Biochemist: The target is a bacterial DDH domain-containing protein, or one domain of it: MSNQKEQQILQQIEGSSSVLICLPENPSTDAIASGLALAAVVEKKNKRCKVVSHGFEMPSNHGFLPKSNEIYDDLSALKKFIITVDLTKTSVEELSYNIEDEALKIYLSPKDGYFTDEDVSTESGDYSFDLIIVIDSPSLDALGRVYEFNADFFYHTPIINIDHDIENDHFGQIDLVQITATSTSEIVFELIKDWGEEILDEYIATNLLSGMISKTKSFQSGSVTPRSLSIASHLISQGARREDIVKHLYQSKKISTLKLWGRVLSKLEVDKEQKIVWSVLTSEDFDSKDVTDEDVPDIIDELIINTPDARNVFILSDKGAGGTDEVHAWVSVAPYINARELFASFKAEGTEHFVSFSSKMPAADIKSEILKRLREQTNKSE

The starting design is a 65-residue minibinder: SKQAELDAIQELVDIAIRSDNKATVLPVIEYLLEYYMLADAGDPEIVQKARDGIEEFRRAYAASQ

The predicted pose of the binder on its target:
Amino acid sequence: MSNQKEQQILQQIEGSSSVLICLPENPSTDAIASGLALAAVVEKKNKRCKVVSHGFEMPSNHGFLPKSNEIYDDLSALKKFIITVDLTKTSVEELSYNIEDEALKIYLSPKDGYFTDEDVSTESGDYSFDLIIVIDSPSLDALGRVYEFNADFFYHTPIINIDHDIENDHFGQIDLVQITATSTSEIVFELIKDWGEEILDEYIATNLLSGMISKTKSFQSGSVTPRSLSIASHLISQGARREDIVKHLYQSKKISTLKLWGRVLSKLEVDKEQKIVWSVLTSEDFDSKDVTDEDVPDIIDELIINTPDARNVFILSDKGAGGTDEVHAWVSVAPYINARELFASFKAEGTEHFVSFSSKMPAADIKSEILKRLREQTNKSE
Amino acid sequence: SKQAELDAIQELVDIAIRSDNKATVLPVIEYLLEYYMLADAGDPEIVQKARDGIEEFRRAYAASQ
């Protein structure tokens, strides 16, 4: 671990006025939690801080995270509108404004002479952020349209990259990439722990602990280290709400959900090269009335979170004569793919990232078609 | 019921062991069984069943290597 890089990052934040924290599309619990924790710390240092993730929608079991409602789903909402008044001929004695009847009026009193229409210009400005911190993202491309539509802003603004993934491509001016850390929340804790008295409060500690628990399965997995346990103990002593974290992240699974999981996992197929994971359920998988495909979307979410090969995930449910004569499909895609466009011919409904549809085609043909389309998209993005 | 939970945990393990892709399944199985070690108020029998299930899957994974 490099204390020199940590000091450089803290110095860069100290020299800034306004910080933008960027999360990847479809951020993990760790990404969300570490981003919110760092944002809260930056605000405690009297800096403006905003968190963005393109198309952000709160995952079903993450609403408990402190300040999770403060994540923006689109960077464009953070742009300034700039009004410039030329002062080369006429200076300002007084500036005032009034907001009435849904209008803003700006009054300029000239010191000498007068202002004309030619003295005023307007523009949609750049963002008012002077520092970017990217959290838990392997690349700038993983930020999706936040980066894609704002490449100029990213080019002209310093970037700090904080991650623990070995596949990180080191895109920052300062790269704090620690592949030995179990979570990005662990890295953020080490970065901020000594950055002032009382820097950790209950909310920051709860977020950091949530990220760590999500990556280490509440410290039960083989990825747990003595360091991770020491950090967790410290966060709990600072008021982290471990019981709430466990309850919401490990919410009780119904027996029917566990049985559905068994069927999905036993039939799980993988294309490691293109990171596609899928399972095809048949009527035999629904031989008990307490097994339904109602929770398939949640299974897909958990596969994405827990499986490095799961950039694209789909599940087919073919219940046959005992249910419907249509095959139901759920498809989640990599961030650079638009699922609605890709599966429009199936009249797919959903988001750009995740769609569902029904078809009378045989399940084998639907599977082949989904695989074909996903593989073609991966080749194009290279 | 408690017995229904114990049976569901064992069924999950027994079915998941049939997977041809145990490396991909392993982190998911660990995630699923850990909630029984935490969420059911720490009932010792359920906790032990979940722990044993993870170990059973890990042994099957190691044997498939």

How does it sit?

Structural biologist: Two binder helices lie against a mostly helical site. The first runs along the target's Ile255, Trp261, Gly262 and Leu265. The second also covers Trp261 and Leu265, and reaches the target's Tyr250, Glu302 and Asn306. All structures and changes in binding described here are predictions, not measurements.

Biochemist: The first trial puts glutamine in place of Val25, which rests on the target's Leu265. What happens?

Structural biologist: It is expected to reduce affinity. The variant has no reliable pose, but a polar amide probably suits that leucine less well than valine does.

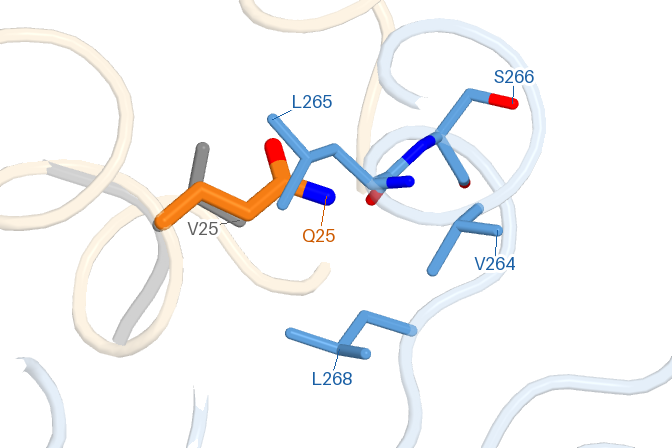
Glutamine (orange) in place of Val25 (gray), overlaid on the earlier pose, with target residues including Leu265 and Leu268 in blue. Here and below, any dashes link polar atoms that lie close in one sampled model; the description keeps to bonds found in a majority of the models.

Biochemist: The binder's Tyr31 lies against the target's Lys217, Glu302 and Asn306, hydrogen bonding to Glu302. What about phenylalanine in its place?

Structural biologist: A large reduction in affinity is expected, and the binder cannot be placed with confidence. Phenylalanine lacks only the hydroxyl, which suggests that the bond to Glu302 matters.

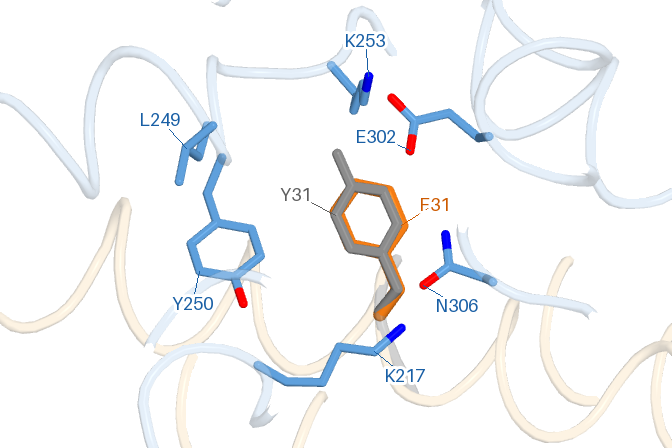
Phenylalanine in place of Tyr31, overlaid on the earlier pose near the target's Lys217, Glu302 and Asn306.

Biochemist: And glutamate in place of Ala8, which sits against the target's Ile255?

Structural biologist: That is expected to reduce affinity. The pose is uncertain, though a longer, charged side chain may fit poorly beside isoleucine.

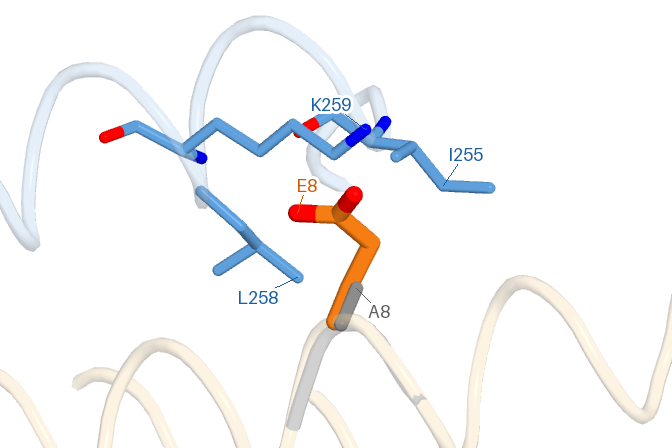
Glutamate in place of Ala8, overlaid on the earlier pose beside the target's Ile255, Leu258 and Lys259.

Biochemist: What about asparagine in place of Tyr35, which leans on the target's Tyr250 from the second helix?

Structural biologist: This is expected to enhance affinity, so the variant becomes the baseline, the design we build on and compare against. Asn35 makes no lasting contact, while the binder's Glu5 now meets the target's Ile255. Removing the ring may let the binder settle better.

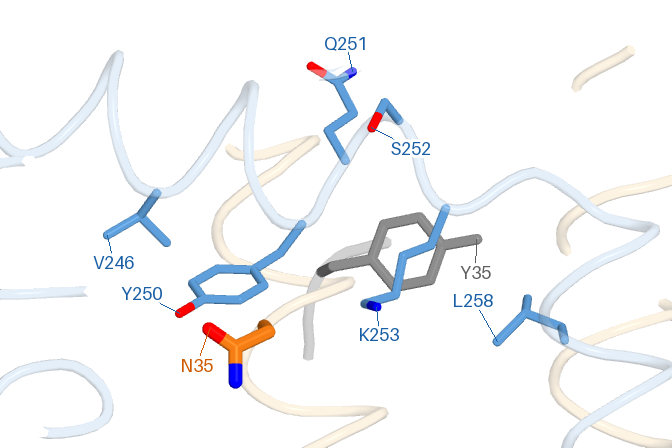
Asparagine in place of Tyr35, near the target's Tyr250, Gln251 and Lys253.

Biochemist: The binder's Ala39 sits in a loop, with no consistent target contact. What does tryptophan in its place do?

Structural biologist: Expected affinity stays about level, so alanine remains. The ring only grazes the target's Tyr250, apparently too lightly to matter.

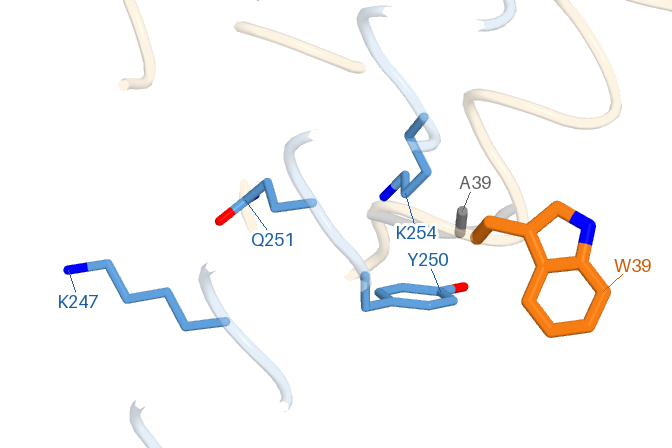
Tryptophan in place of Ala39, near the target's Tyr250 and Gln251.

Biochemist: In this baseline, the binder's Ala8 just brushes the target's Ile255 and Leu258. What about asparagine in its place?

Structural biologist: It is expected to reduce affinity sharply, and no dependable pose emerges. Like glutamate, asparagine is larger and more polar than alanine, so either crowding or polarity could be responsible.

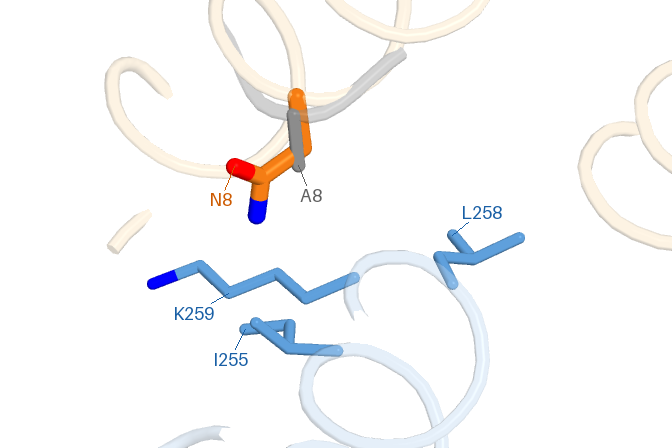
Asparagine in place of Ala8, with the target's Ile255, Leu258 and Lys259.

Biochemist: And alanine in place of Glu11, which lightly touches the target's Lys259 and Arg263?

Structural biologist: Reduced affinity is expected. Alanine keeps no regular contact, and the binder presumably loses a useful attraction to those positive charges.

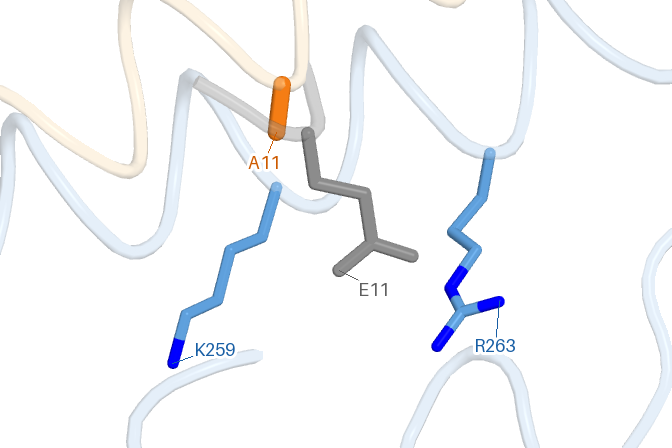
Alanine in place of Glu11, with the target's Lys259 and Arg263.

Biochemist: In the binder's second helix, Pro27 rests against the target's Asn306. How does aspartate fare in its place?

Structural biologist: Expected affinity falls steeply. Without a trustworthy pose the cause is unclear, but aspartate replaces a compact ring with a charge that may be costly to bury.

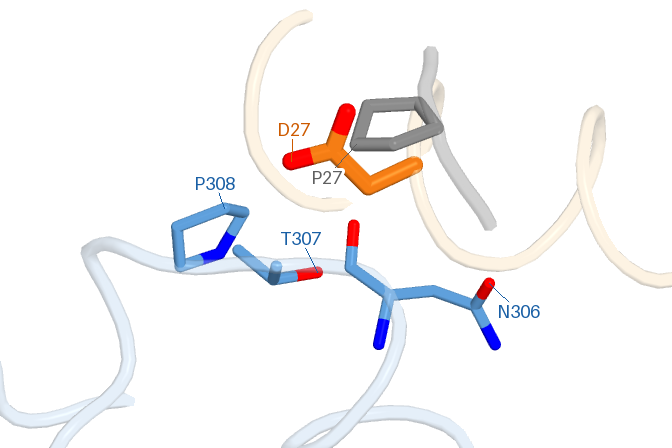
Aspartate in place of Pro27, overlaid on the earlier pose beside the target's Asn306, Thr307 and Pro308.

Biochemist: What about valine in place of Ala4, which skims the target's Ile255?

Structural biologist: The substitution is expected to reduce affinity. Valine finds no stable contact despite its size, and its branched side chain may suit the first helix less well.

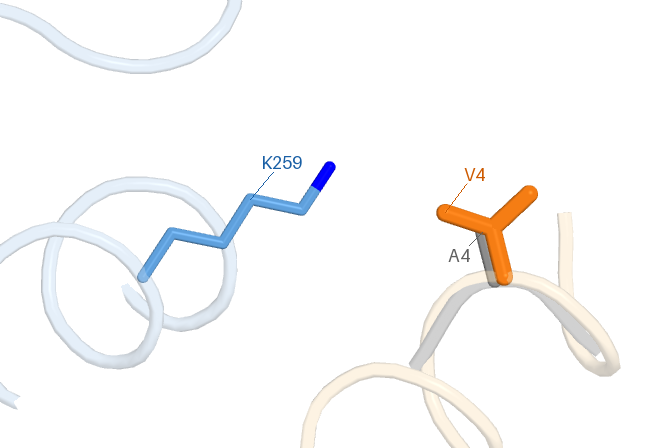
Valine in place of Ala4, with the earlier binder overlaid on the new pose near the target's Lys259.

Biochemist: The baseline's Asn35 has no persistent partner on the target. What happens with methionine in its place?

Structural biologist: Affinity is expected to drop greatly, and the pose becomes uncertain. As with tyrosine, a larger, more hydrophobic side chain may be hard to accommodate here.

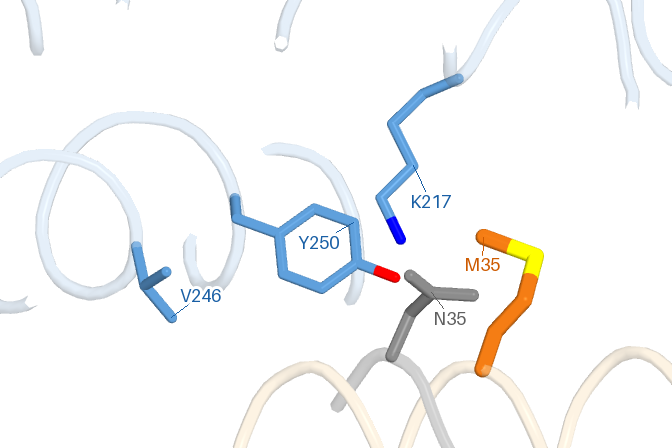
Methionine in place of Asn35, with the target's Lys217, Val246 and Tyr250.

Biochemist: And asparagine in place of Leu12, which presses against the target's Trp261?

Structural biologist: That is expected to reduce affinity severely. There is no reliable pose to inspect, but a short amide is probably a poor substitute for leucine against an aromatic ring.

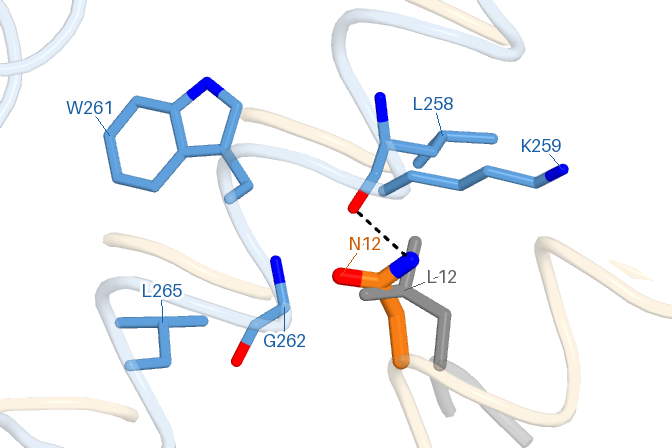
Asparagine in place of Leu12, with the target's Leu258, Trp261 and Leu265.

Biochemist: What about threonine in place of Asn35, which still has no firm target contact?

Structural biologist: A reduction in affinity is expected. Threonine brushes the target's Tyr250, but the pose shifts, parting the binder's Ile15 and Pro27 from the target's Ser266 and Asn306, respectively. Being small and polar seems insufficient, so asparagine's shape may matter.

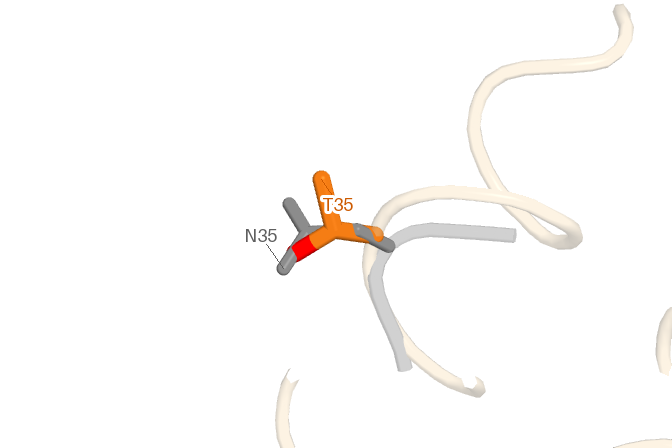
Threonine in place of Asn35, with the earlier binder overlaid on the new pose and no target residue near enough to draw.

Biochemist: Early in the binder's first helix, Glu5 lies on the target's Ile255. What does leucine in its place do?

Structural biologist: It is expected to enhance affinity greatly, and joins Asn35 in the baseline. Leucine keeps the Ile255 contact, probably as a better hydrophobic match. The pose also shifts: the binder's Ser19, Val25 and Leu32 gain contacts with the target's Ser266, Leu268 and Lys253, respectively. Meanwhile, its Ile15, Thr24 and Pro27 lose theirs with the target's Ser266, Thr307 and Asn306.

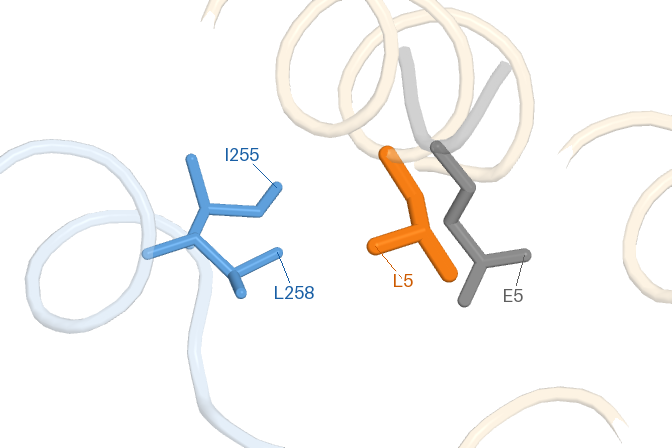
Leucine in place of Glu5, with the target's Ile255 and Leu258.

Biochemist: Further along that helix, what about glycine in place of Ile15, which covers the target's Gly262 and Arg263?

Structural biologist: A large enhancement in affinity is expected, and glycine is carried forward. Its backbone hydrogen bonds to that of the target's Ser266. The binder's Ala8 now packs against the target's Leu258 and Lys259, and its Glu11 forms a salt bridge with that lysine. Glycine usually destabilizes helices, but here it may allow a closer approach, outweighing the contacts lost by the binder's Ser19, Val25 and Asp40.

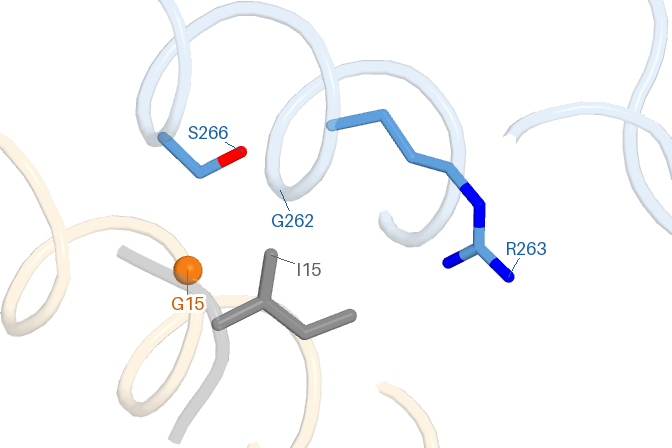
Glycine in place of Ile15, with the target's Gly262, Arg263 and Ser266.

Biochemist: And serine in place of Ala39, the loop residue without a regular target partner?

Structural biologist: Little change in affinity is expected, and the baseline stands. Serine finds no lasting partner either, so its hydroxyl probably adds little.

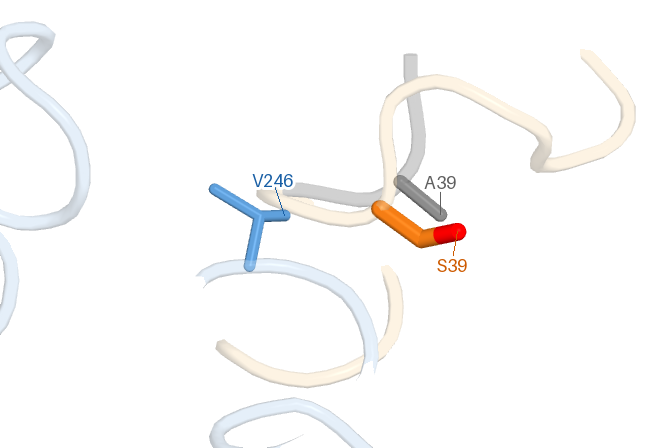
Serine in place of Ala39, with the target's Val246.

Biochemist: At the end of the binder's first helix, Arg18 just reaches the target's Ser266. What about threonine in its place?

Structural biologist: Expected affinity is about the same, so arginine stays. Threonine hydrogen bonds to Ser266, but the binder's Gly15 loses its backbone bond to that residue. The two changes may cancel.

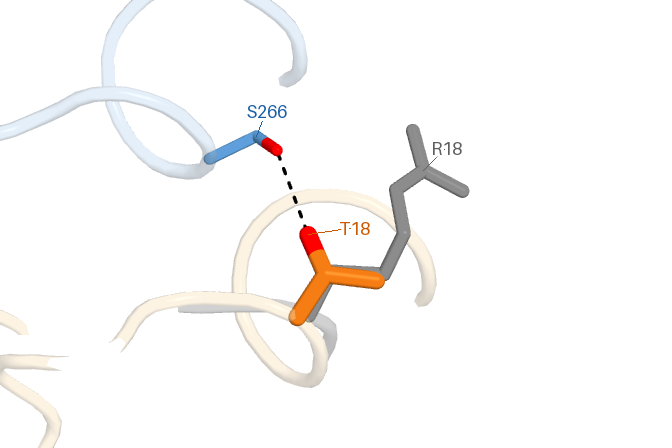
Threonine in place of Arg18, with the target's Ser266.

Biochemist: Which design ranks highest overall?

Structural biologist: The one with leucine in place of Glu5, glycine in place of Ile15 and asparagine in place of Tyr35: SKQALLDAIQELVDGAIRSDNKATVLPVIEYLLENYMLADAGDPEIVQKARDGIEEFRRAYAASQ

Its interface is confidently predicted, and its expected affinity is far above that of the starting design.

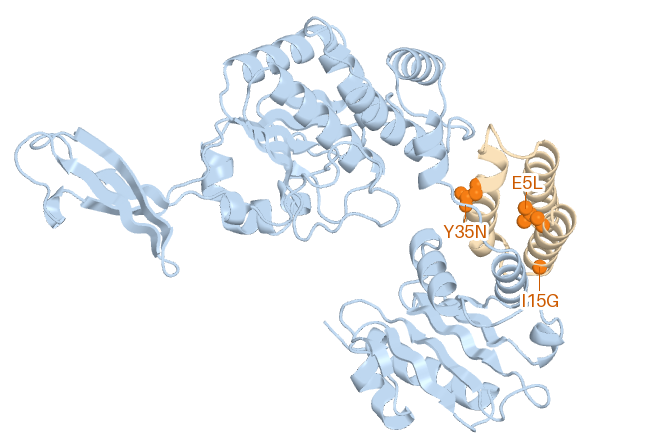
The whole final complex, with the target pale blue, the binder pale orange and the substitutions at positions 5, 15 and 35 as orange spheres.

Biochemist: So what does this target want from a binder?

Structural biologist: The predictions favor a hydrophobic center, with the binder's Leu12, Val25, Val28 and Leu32 over the target's Trp261 and Leu265, and its Leu5 on the target's Ile255. Where the first helix comes close, they favor small residues: alanine at position 8 and glycine at 15.

Around that center, they favor matched polar groups. The binder's Tyr31 offers its hydroxyl to the target's Glu302, and its Glu11 pairs with the target's Lys259 and Arg263. At binder position 35, asparagine is preferred to tyrosine, methionine or threonine, and in the final model it touches the target's Tyr250 and hydrogen bonds to the backbone of neighboring Gln251. The binder's Glu34 and Asp40 also form salt bridges with the target's Lys217 and Arg242, though no trial tests them.

The predictions argue against polar replacements at binder positions 12 and 25, larger polar residues at 8, aspartate at 27 and valine at 4, and against giving up the charge at 11 or the hydroxyl at 31.